Scientist: A tyrosine stands among the leucines and isoleucines of one helix in our target, the KEOPS complex Pcc1-like subunit from a Thermoprotei archaeon. The binder is an antibody Fv.

Target sequence: MHKVELAIEIPERKLLKSLYQSLQAECKAPVDRSGRNIVTVRIVNKNLLISITSKNISNLRAVTNTYLYLIYAALSTLEAVNKY

Starting Fv: VH: EVQLVESGAEVKKPGASVKVSCKASGYTSTAYYMHWVRQAPGQRLEWMGWILPAGGETKYSQKFQDRVTITRDTSASTAYMELSSLRSEDTAIYYCARSGTLSLPFGYTISLPFLGYWGQGTLVTVSS VL: QSALTQPASVSGSPGQSITISCTGTSSYDEGLALVSWFQQHPGKAPKLMLYDVSKRPSGVSSRFSGSKSGNTASLTISGLQAEDEADYYCSSPGDSNRHVFGGGTKLTVL

Modelled complex:
Amino acid sequence: MHKVELAIEIPERKLLKSLYQSLQAECKAPVDRSGRNIVTVRIVNKNLLISITSKNISNLRAVTNTYLYLIYAALSTLEAVNKY
Amino acid sequence: EVQLVESGAEVKKPGASVKVSCKASGYTSTAYYMHWVRQAPGQRLEWMGWILPAGGETKYSQKFQDRVTITRDTSASTAYMELSSLRSEDTAIYYCARSGTLSLPFGYTISLPFLGYWGQGTLVTVSS
Amino acid sequence: QSALTQPASVSGSPGQSITISCTGTSSYDEGLALVSWFQQHPGKAPKLMLYDVSKRPSGVSSRFSGSKSGNTASLTISGLQAEDEADYYCSSPGDSNRHVFGGGTKLTVL
């Protein structure tokens, strides 16, 4: 099994929780149901911690990139809402 | 502008302990993994462990887990690596290294699994 | 023991291109999809040259490029210069960011 750890600090409590909930929904409904790729998300203090586990390192890279894009998109959407 | 400055060289006897510090500047986040990597003379780089300052979570190499303790002082932006029960083969340069990052919208950053920034190294010599 | 194997040394003349390989020791693609490359001059800390196989950090010359094919990652240095003479290490984040390093390759510029 191959595993990477990512961390992002979000001091704004509501934004942090909203991002967590968005990513948690994706983790619960993974594209790969074989258990080959497992993603967990947790909050520690003001940090969102993402753990990505895969049996295959090429899949690990692909899943990592998917979550980076999801985080990018979710942050863009959530910040736009917070401005209003 | 990220800088990692380590404490000065140390000379130790076998059986002693050493504690190396790594003071970080040029950023304010606690979400960046701080790693310790050593290099004995003429040898490859060898990963020892990491700490995430935001909660103090650590991971250690199996080789070192019984002898290494990594800590931090977030108010001082400093990480520490302590290696106990020193042997002559522990003579090495000890580096701290911080994870690299990717920029996100609105000034956020996310740590990535690569070693982007390195301290200058701390020579620890273990001799009788 | 390291899972990443590099040649002990390579050499080249100024202006040439050279390639340093980094091979996983197993039949599956262990570690190489997220490979990084470091340059280390004598007495200096390692410097990140490439990450994620082929991405260059800001300030790294485009003469440094990376690729991967199967179980082998490659660092290519084009337009070889005297200051490129150094040790080069590949690495992979391993399990839970437990970085694994190759044995290093000494590059000599003749």
């Amino acid at each position: 099994m191959h595993k990477v750890e990512l961390a992002i600090e979000i001091p704004e409590r509501k934004l942090l929780k909203s991002l967590y909930q968005s990513l948690q929904a994706e983790c619960k409904a993974p594209v790969d149901r074989s258990g080959r790729n497992i993603v967990t998300v947790r909050i520690v203090n003001k940090n969102l911690l993402i753990s990505i586990t895969s049996k295959n390192i090429s899949n690990l890279r692909a899943v990592t990139n998917t979550y980076l894009y999801l985080i990018y998109a979710a942050l863009s959407t959530l910040e736009a809402v917070n401005k209003y | 502008e990220v800088q990692l400055v380590e404490s000065g060289a140390e000379v130790k006897k076998p059986g002693a302990s050493v504690k190396v510090s790594c003071k970080a500047s040029g950023y304010t986040s606690t979400a960046y993994y701080m790693h310790w990597v050593r290099q004995a003379p003429g040898q490859r780089l060898e990963w020892m462990g990491w700490i995430l300052p935001a909660g103090g979570e650590t991971k250690y190499s199996q080789k070192f887990q019984d002898r290494v303790t990594i800590t931090r002082d977030t108010s001082a932006s400093t990480a520490y690596m302590e290696l106990s029960s020193l042997r002559s083969e522990d003579t090495a340069i000890y580096y701290c290294a911080r994870s690299g990052t990717l920029s996100l919208p609105f000034g956020y950053t996310i740590s990535l699994p690569f070693l982007g920034y390195w301290g200058q190294g701390t020579l620890v010599t273990v001799s009788s | 023991q390291s899972a990443l194997t590099q040649p002990a040394s390579v050499s080249g003349s100024p202006g040439q291109s050279i390639t340093i390989s980094c091979t996983g020791t197993s039949s599956y693609d262990e570690g190489l999809a997220l490979v990084s490359w470091f340059q280390q001059h004598p007495g200096k800390a390692p410097k990140l040259m490439l990450y994620d196989v082929s991405k260059r950090p800001s300030g790294v010359s485009s003469r440094f490029s990376g690729s991967k094919s199967g179980n082998t990652a490659s660092l290519t240095i084009s337009g070889l210069q005297a200051e490129d003479e150094a040790d080069y290490y590949c690495s992979s984040p391993g399990d839970s960011n437990r970085h694994v390093f190759g044995g290093g390759t000494k590059l000599t510029v003749l």

Colleague: That is Y72, and the site runs from its helix across to a neighbouring strand. All structures and binding outcomes here are computed predictions, not measurements. H: and L: mark the antibody's heavy and light chains, each numbered sequentially; target residues have no prefix.

Scientist: How does the first trial, H:T109L/H:L112K in CDR-H3, affect recognition of the target?

Colleague: Predicted recognition suffers. Position H:109 only grazes the strand from A7 to E9 with either side chain. H:K112 lies against L68 as the leucine does, but the salt bridge from L:D52 to R61 disappears. A positive charge beside a hydrophobic residue may be costly, though neither mutation is tested alone.

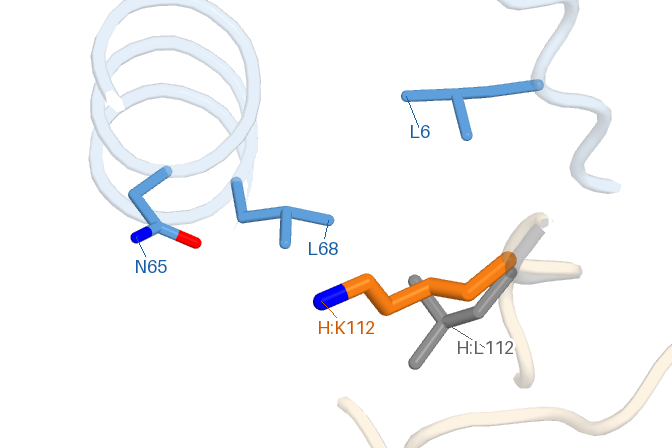
H:L112K near L6, N65 and L68, with the old side chain gray, the new one orange and target residues blue. Only one of the repeated predictions is pictured each time, with dashes for its possible hydrogen bonds; the text goes by what most predictions agree on, which may be fewer bonds.

Scientist: If L:D29V were built, would it beat the current lead, still our starting design?

Colleague: Probably not; they are predicted to be about even. This CDR-L1 aspartate only brushes I57, and valine makes no lasting contact, so there seems little to lose.

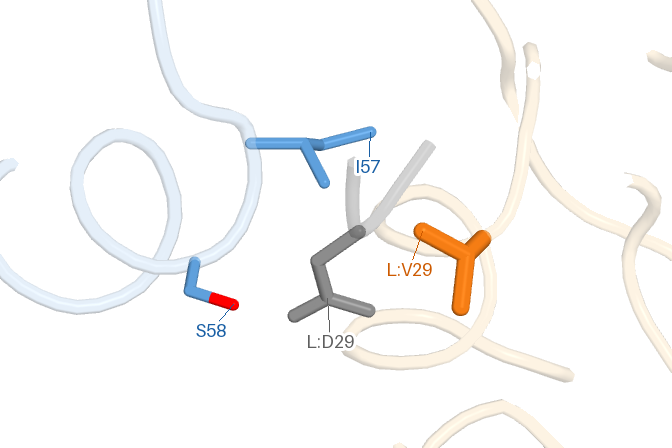
L:D29V with target residues I57 and S58.

Scientist: How does H:Y33R/H:P105R/H:F106G compare with the current lead?

Colleague: It is predicted to fall far behind, with no reliable bound structure. In the lead, H:Y33 of CDR-H1 covers E5, L6 and A7, while H:P105 rests on Y72 and H:F106 on S76 and E79. Removing rings from both strand and helix may sacrifice too much packing, but the blame cannot be divided.

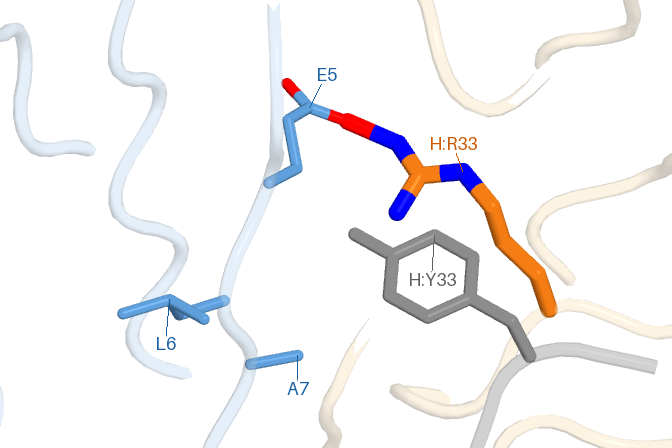
H:Y33R beside E5, L6 and A7.

Scientist: Should H:Y108R go into affinity maturation?

Colleague: No; it is predicted to undermine binding. This CDR-H3 tyrosine nestles against I10, E12, L15 and L75 and hydrogen-bonds to E12. Arginine keeps I10 and forms salt bridges with E12 and E79, and H:A31 picks up N47. Apparently these gains do not repay the lost packing on the two leucines.

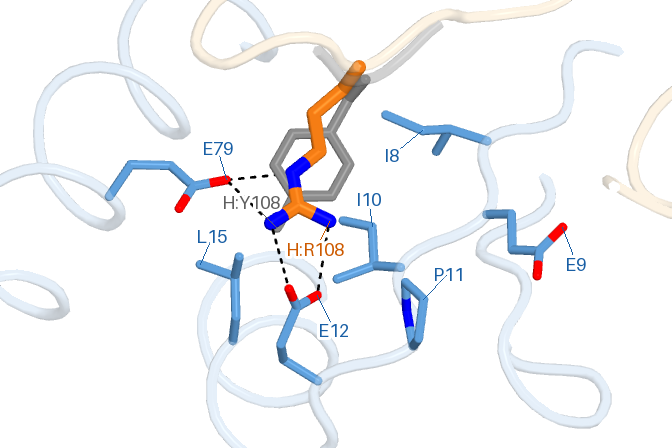
H:Y108R near I10, E12, L15 and E79.

Scientist: H:T30V/H:Y33L/L:G31D: keep or toss?

Colleague: Toss; predicted binding is much worse, and the model cannot place the antibody with confidence. H:T30 bonds to E9 through its backbone, which valine could also do, and L:G31 merely skims I57. Losing the flat ring of H:Y33 against the strand is a plausible cause, but it is not isolated.

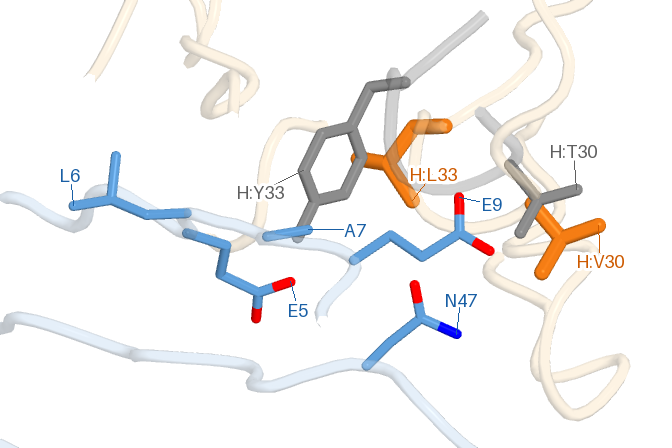
H:Y33L and H:T30V near E5, L6, A7, E9 and N47.

Scientist: Can you help me understand what L:Y28E does to recognition?

Colleague: It looks essentially the same in the prediction. Neither residue holds on to the target from this CDR-L1 position. The backbone hydrogen bond from H:A54 to N45 drops out, seemingly at little cost.

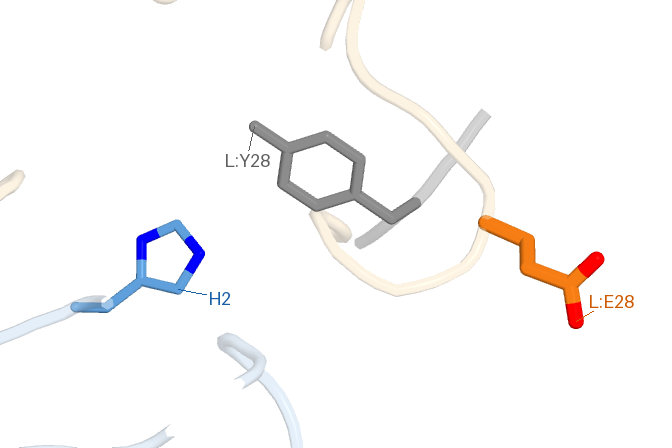
L:Y28E with target residue H2.

Scientist: Would an H:L112Q variant beat the current lead?

Colleague: Most likely, yes; it is predicted to bind better and becomes the current lead. Yet glutamine only grazes L6 and L68, where leucine packs on L68, and the bridge from L:D52 to R61 goes. The contacts don't explain the gain. They do suggest that losing this bridge is not enough to account for the first trial's result.

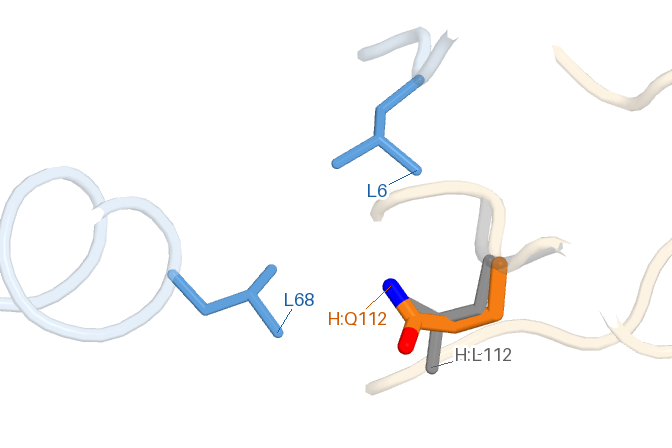
H:L112Q beside L6 and L68.

Scientist: Evaluate H:G55A/H:Y108F/L:G94D against that new lead.

Colleague: It probably underperforms by a wide margin, and no trustworthy complex emerges. Phenylalanine lacks the hydroxyl that H:Y108 offers E12. The glycines make only glancing contact, H:G55 in CDR-H2 with V44 and N45, and L:G94 in CDR-L3 with K3. Replacing them might also strain their loops, so any of these mutations could contribute.

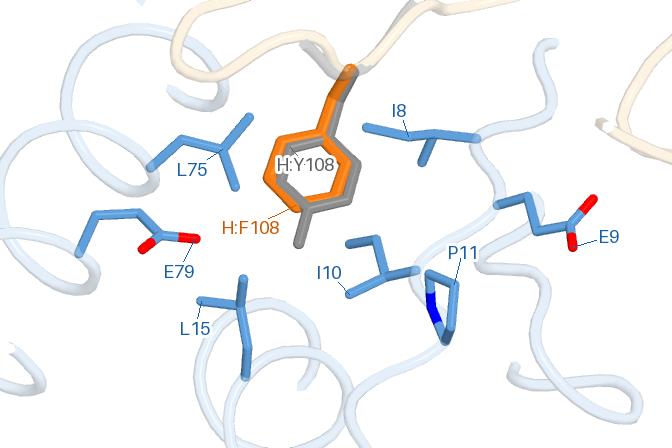
H:Y108F near I10, L15, L75 and E79.

Scientist: Does H:T30N/H:G55W/H:Y108D belong in the maturation round?

Colleague: No; predicted binding drops sharply, leaving no dependable structure to inspect. Aspartate would bring a negative charge near E12 and give up the ring's packing on I10, L15 and L75. Tryptophan might crowd V44 and N45, and asparagine alters the residue whose backbone holds E9. All that is inference from the lead.

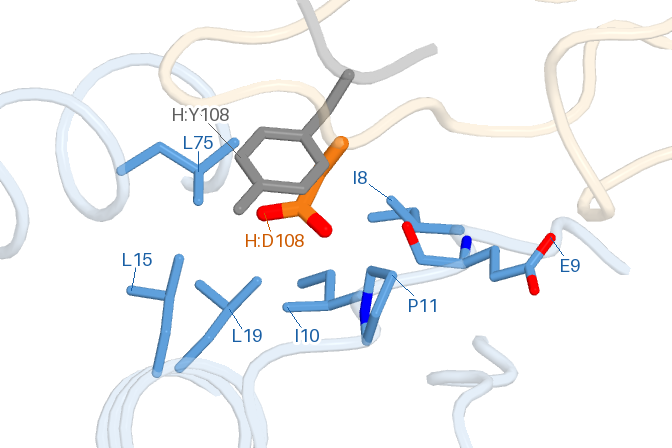
H:Y108D, laid onto the earlier design's pose, near I10, L15, L19 and L75.

Scientist: Keep or toss H:G55S/H:F106L?

Colleague: Keep; predicted binding improves, and this becomes the current lead. H:S55 lightly touches V44 and L49, where glycine brushes V44 and N45. H:L106 stays on E79 but gives up S76, which H:P105 takes over, and H:L102 packs against L68. The smaller leucine may let CDR-H3 settle better on the helix, though the serine could share the credit.

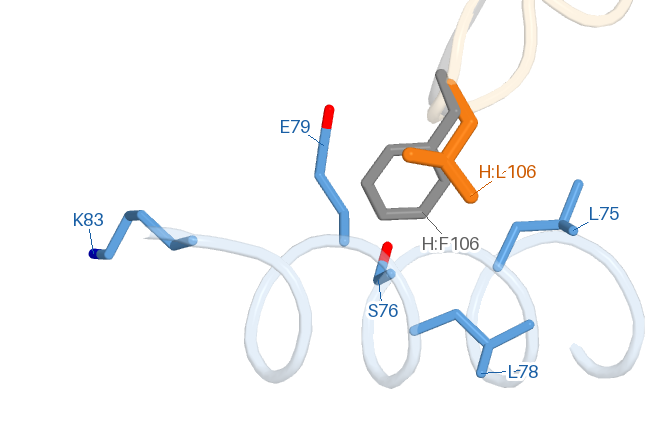
H:F106L beside L75, S76, L78 and E79.

Scientist: What is the effect of H:Y108F alone on recognition?

Colleague: Recognition is predicted to suffer. The ring still packs on I10, L15 and L75, but the hydrogen bond to E12 is gone, and H:L102 slips off L68. Since only a hydroxyl is removed, that bond seems to matter, perhaps by steadying the loop.

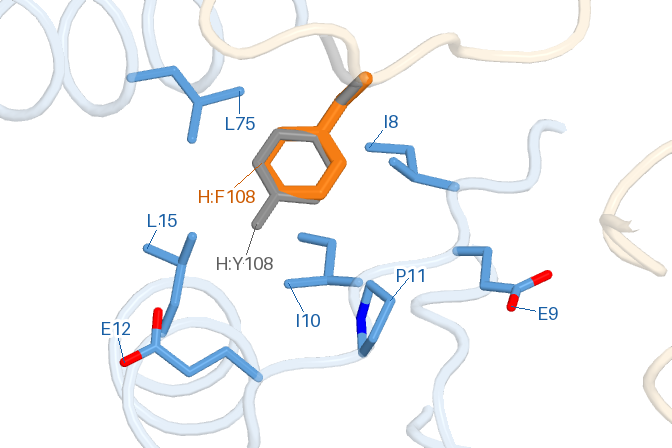
H:Y108F among I10, E12, L15 and L75.

Scientist: Suppose H:L102P/H:L106I were made. Would it beat the current lead?

Colleague: Probably not; it is predicted to fall far short. Proline loses the hold of H:L102 on L68, and isoleucine shifts from E79 to L75 and S76. H:L104 leaves I8 and I71, and H:P105 leaves S76. H:T109 gains a backbone pairing with E9, but the pattern suggests a reshaped CDR-H3 that fills the space between strand and helix less well.

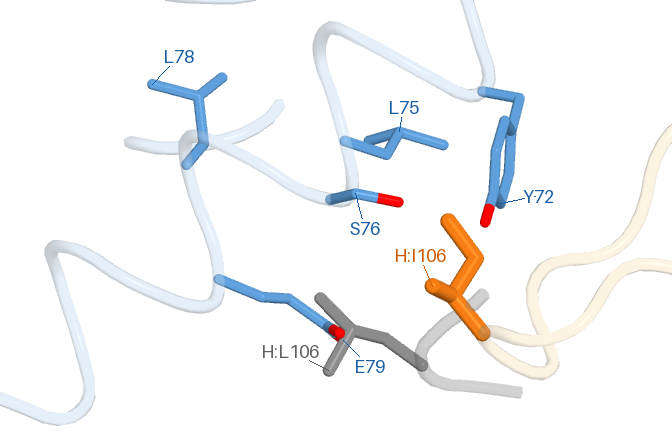
H:L106I near Y72, L75, S76 and E79.

Scientist: How does H:L106G/L:H99T measure up against the current lead?

Colleague: It probably matches it, so the lead stays. Glycine trades packing on E79 for a backbone hydrogen bond to it, and H:Y108 adds packing on E12. Position L:99, in CDR-L3, has no stable contact either way. A large side chain at H:106 therefore seems dispensable.

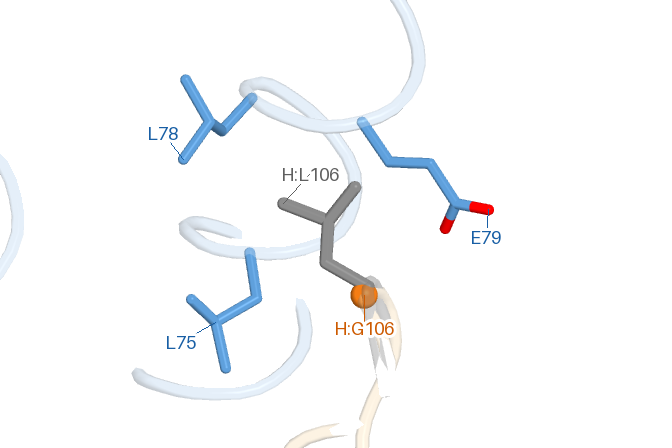
H:L106G beside L75, L78 and E79.

Scientist: Should we take H:Y33S/H:Y108W into maturation?

Colleague: No; it is predicted to weaken binding severely, and the binding mode becomes uncertain. Serine is presumably too small to cover E5 and L6 as H:Y33 does. Tryptophan is bulkier than H:Y108 and lacks its hydroxyl for E12. With both tyrosines changed together, their shares are unknown.

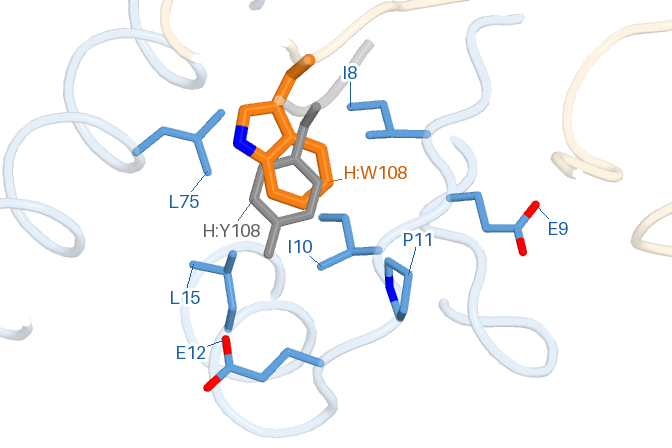
H:Y108W near I10, E12, L15 and L75.

Scientist: And H:Y33F/H:L102G/L:E30G, keep or toss?

Colleague: Toss; computed binding worsens. H:F33 preserves the packing on E5 and L6, but H:G102 lets go of L68. In CDR-L1, L:E30 packs on N56 and I57 and bonds to the I57 backbone, whereas glycine hardly reaches I57. New contacts from H:L104 to Y72, H:Y108 to E12 and the L:A33 backbone to R61 don't make up for it. The glycines look the likelier culprits.

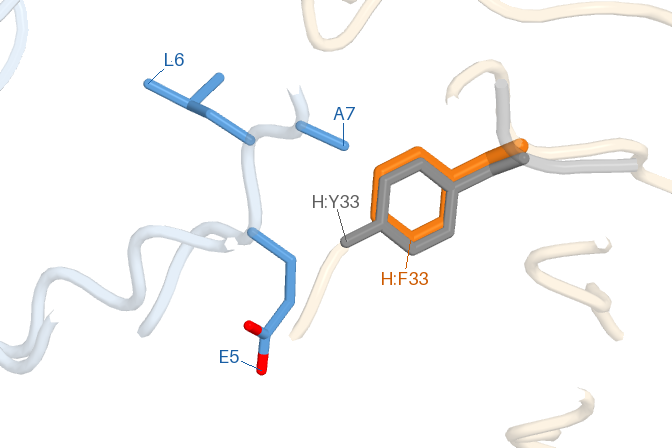
H:Y33F beside E5, L6 and A7.

Scientist: I wonder how H:Y33F/L:L34Y/L:S96G affects recognition.

Colleague: Predicted recognition improves, making this the current lead. H:F33 again covers E5 and L6. In CDR-L1, L:Y34 spans I57 and R61, where leucine reaches only R61. In CDR-L3, L:G96 loses the serine's hydrogen bond to E5 but keeps its backbone pairing with K3. The tyrosine's broader coverage may explain the gain, though this trial does not isolate it.

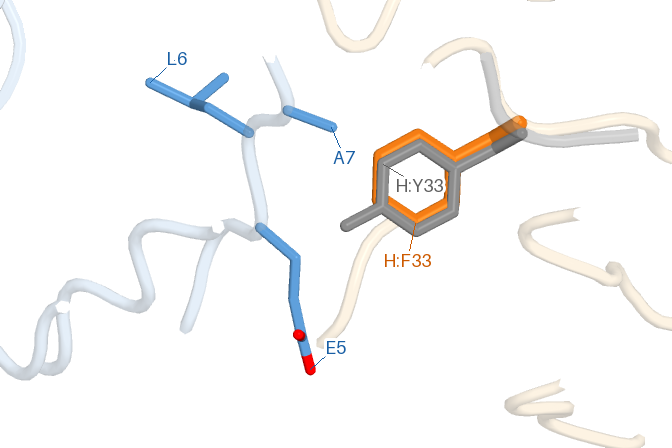
H:Y33F against the strand residues E5, L6 and A7.

Scientist: If H:L106A/H:Y108W/H:S111N were built, would it beat the current lead?

Colleague: Probably not; the prediction puts it far behind. Alanine scarcely meets E79, where H:L106 packs on L78 and E79. Tryptophan retains I10, L15 and L75 but loses the E12 bond. H:N111 keeps the serine's bonds to A7, adds one to the E5 backbone and packs on L6. Meanwhile H:F33 loses L6, H:L104 loses I71, and L:E30 loses its bond to I57. As glycine is tolerated at H:106, I suspect the two larger residues disturb the fit.

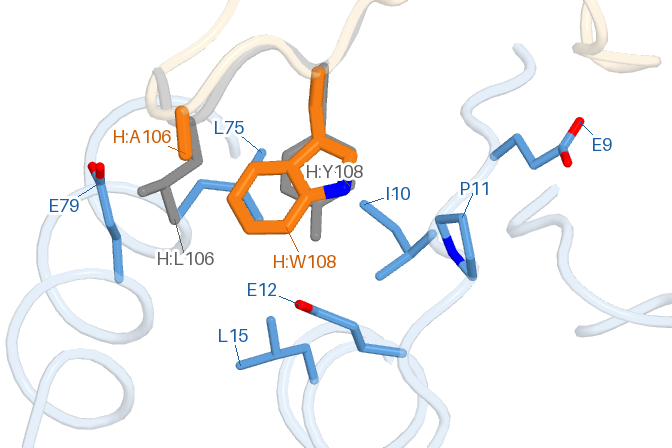
H:Y108W and H:L106A near I10, E12, L15, L75 and E79.

Scientist: Which design is best overall?

Colleague: The one carrying H:Y33F/H:G55S/H:F106L/H:L112Q/L:L34Y/L:S96G. It is predicted to bind far better than the start, with a confidently modelled interface.

Final Fv: VH: EVQLVESGAEVKKPGASVKVSCKASGYTSTAYFMHWVRQAPGQRLEWMGWILPASGETKYSQKFQDRVTITRDTSASTAYMELSSLRSEDTAIYYCARSGTLSLPLGYTISQPFLGYWGQGTLVTVSS VL: QSALTQPASVSGSPGQSITISCTGTSSYDEGLAYVSWFQQHPGKAPKLMLYDVSKRPSGVSSRFSGSKSGNTASLTISGLQAEDEADYYCSSPGDGNRHVFGGGTKLTVL

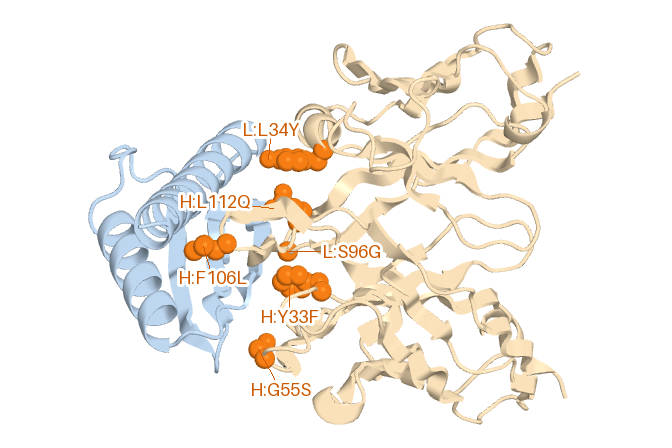
The whole final complex, with the target pale blue, the binder pale orange and side chains that differ from the start as orange spheres.

Scientist: So what does this target want from a binder?

Colleague: The predictions favor a hydrophobic CDR-H3 laid between strand and helix: H:L102 on L68, H:L104 on I8, I71 and L75, H:P105 on Y72, and H:I110 on L6, I8 and L68. The clearest preference is tyrosine at H:108, with its ring on I10, L15 and L75 and its hydroxyl toward E12.

Along the strand, the favored design bonds through its backbone, H:S111 to A7, L:G96 to K3 and H:T30 to E9, and lays an aromatic ring at H:33 over E5 and L6. At the edges, L:E30 holds I57, L:Y34 covers I57 and R61, and H:E57 pairs with R42. Glutamine is preferred to leucine at H:112, while L:28, L:29 and H:106 leave some freedom.

The predictions argue against replacing H:Y108, even to gain salt bridges. Non-aromatic residues at H:33 and proline or glycine at H:102 also look best avoided, although those appear only alongside other mutations.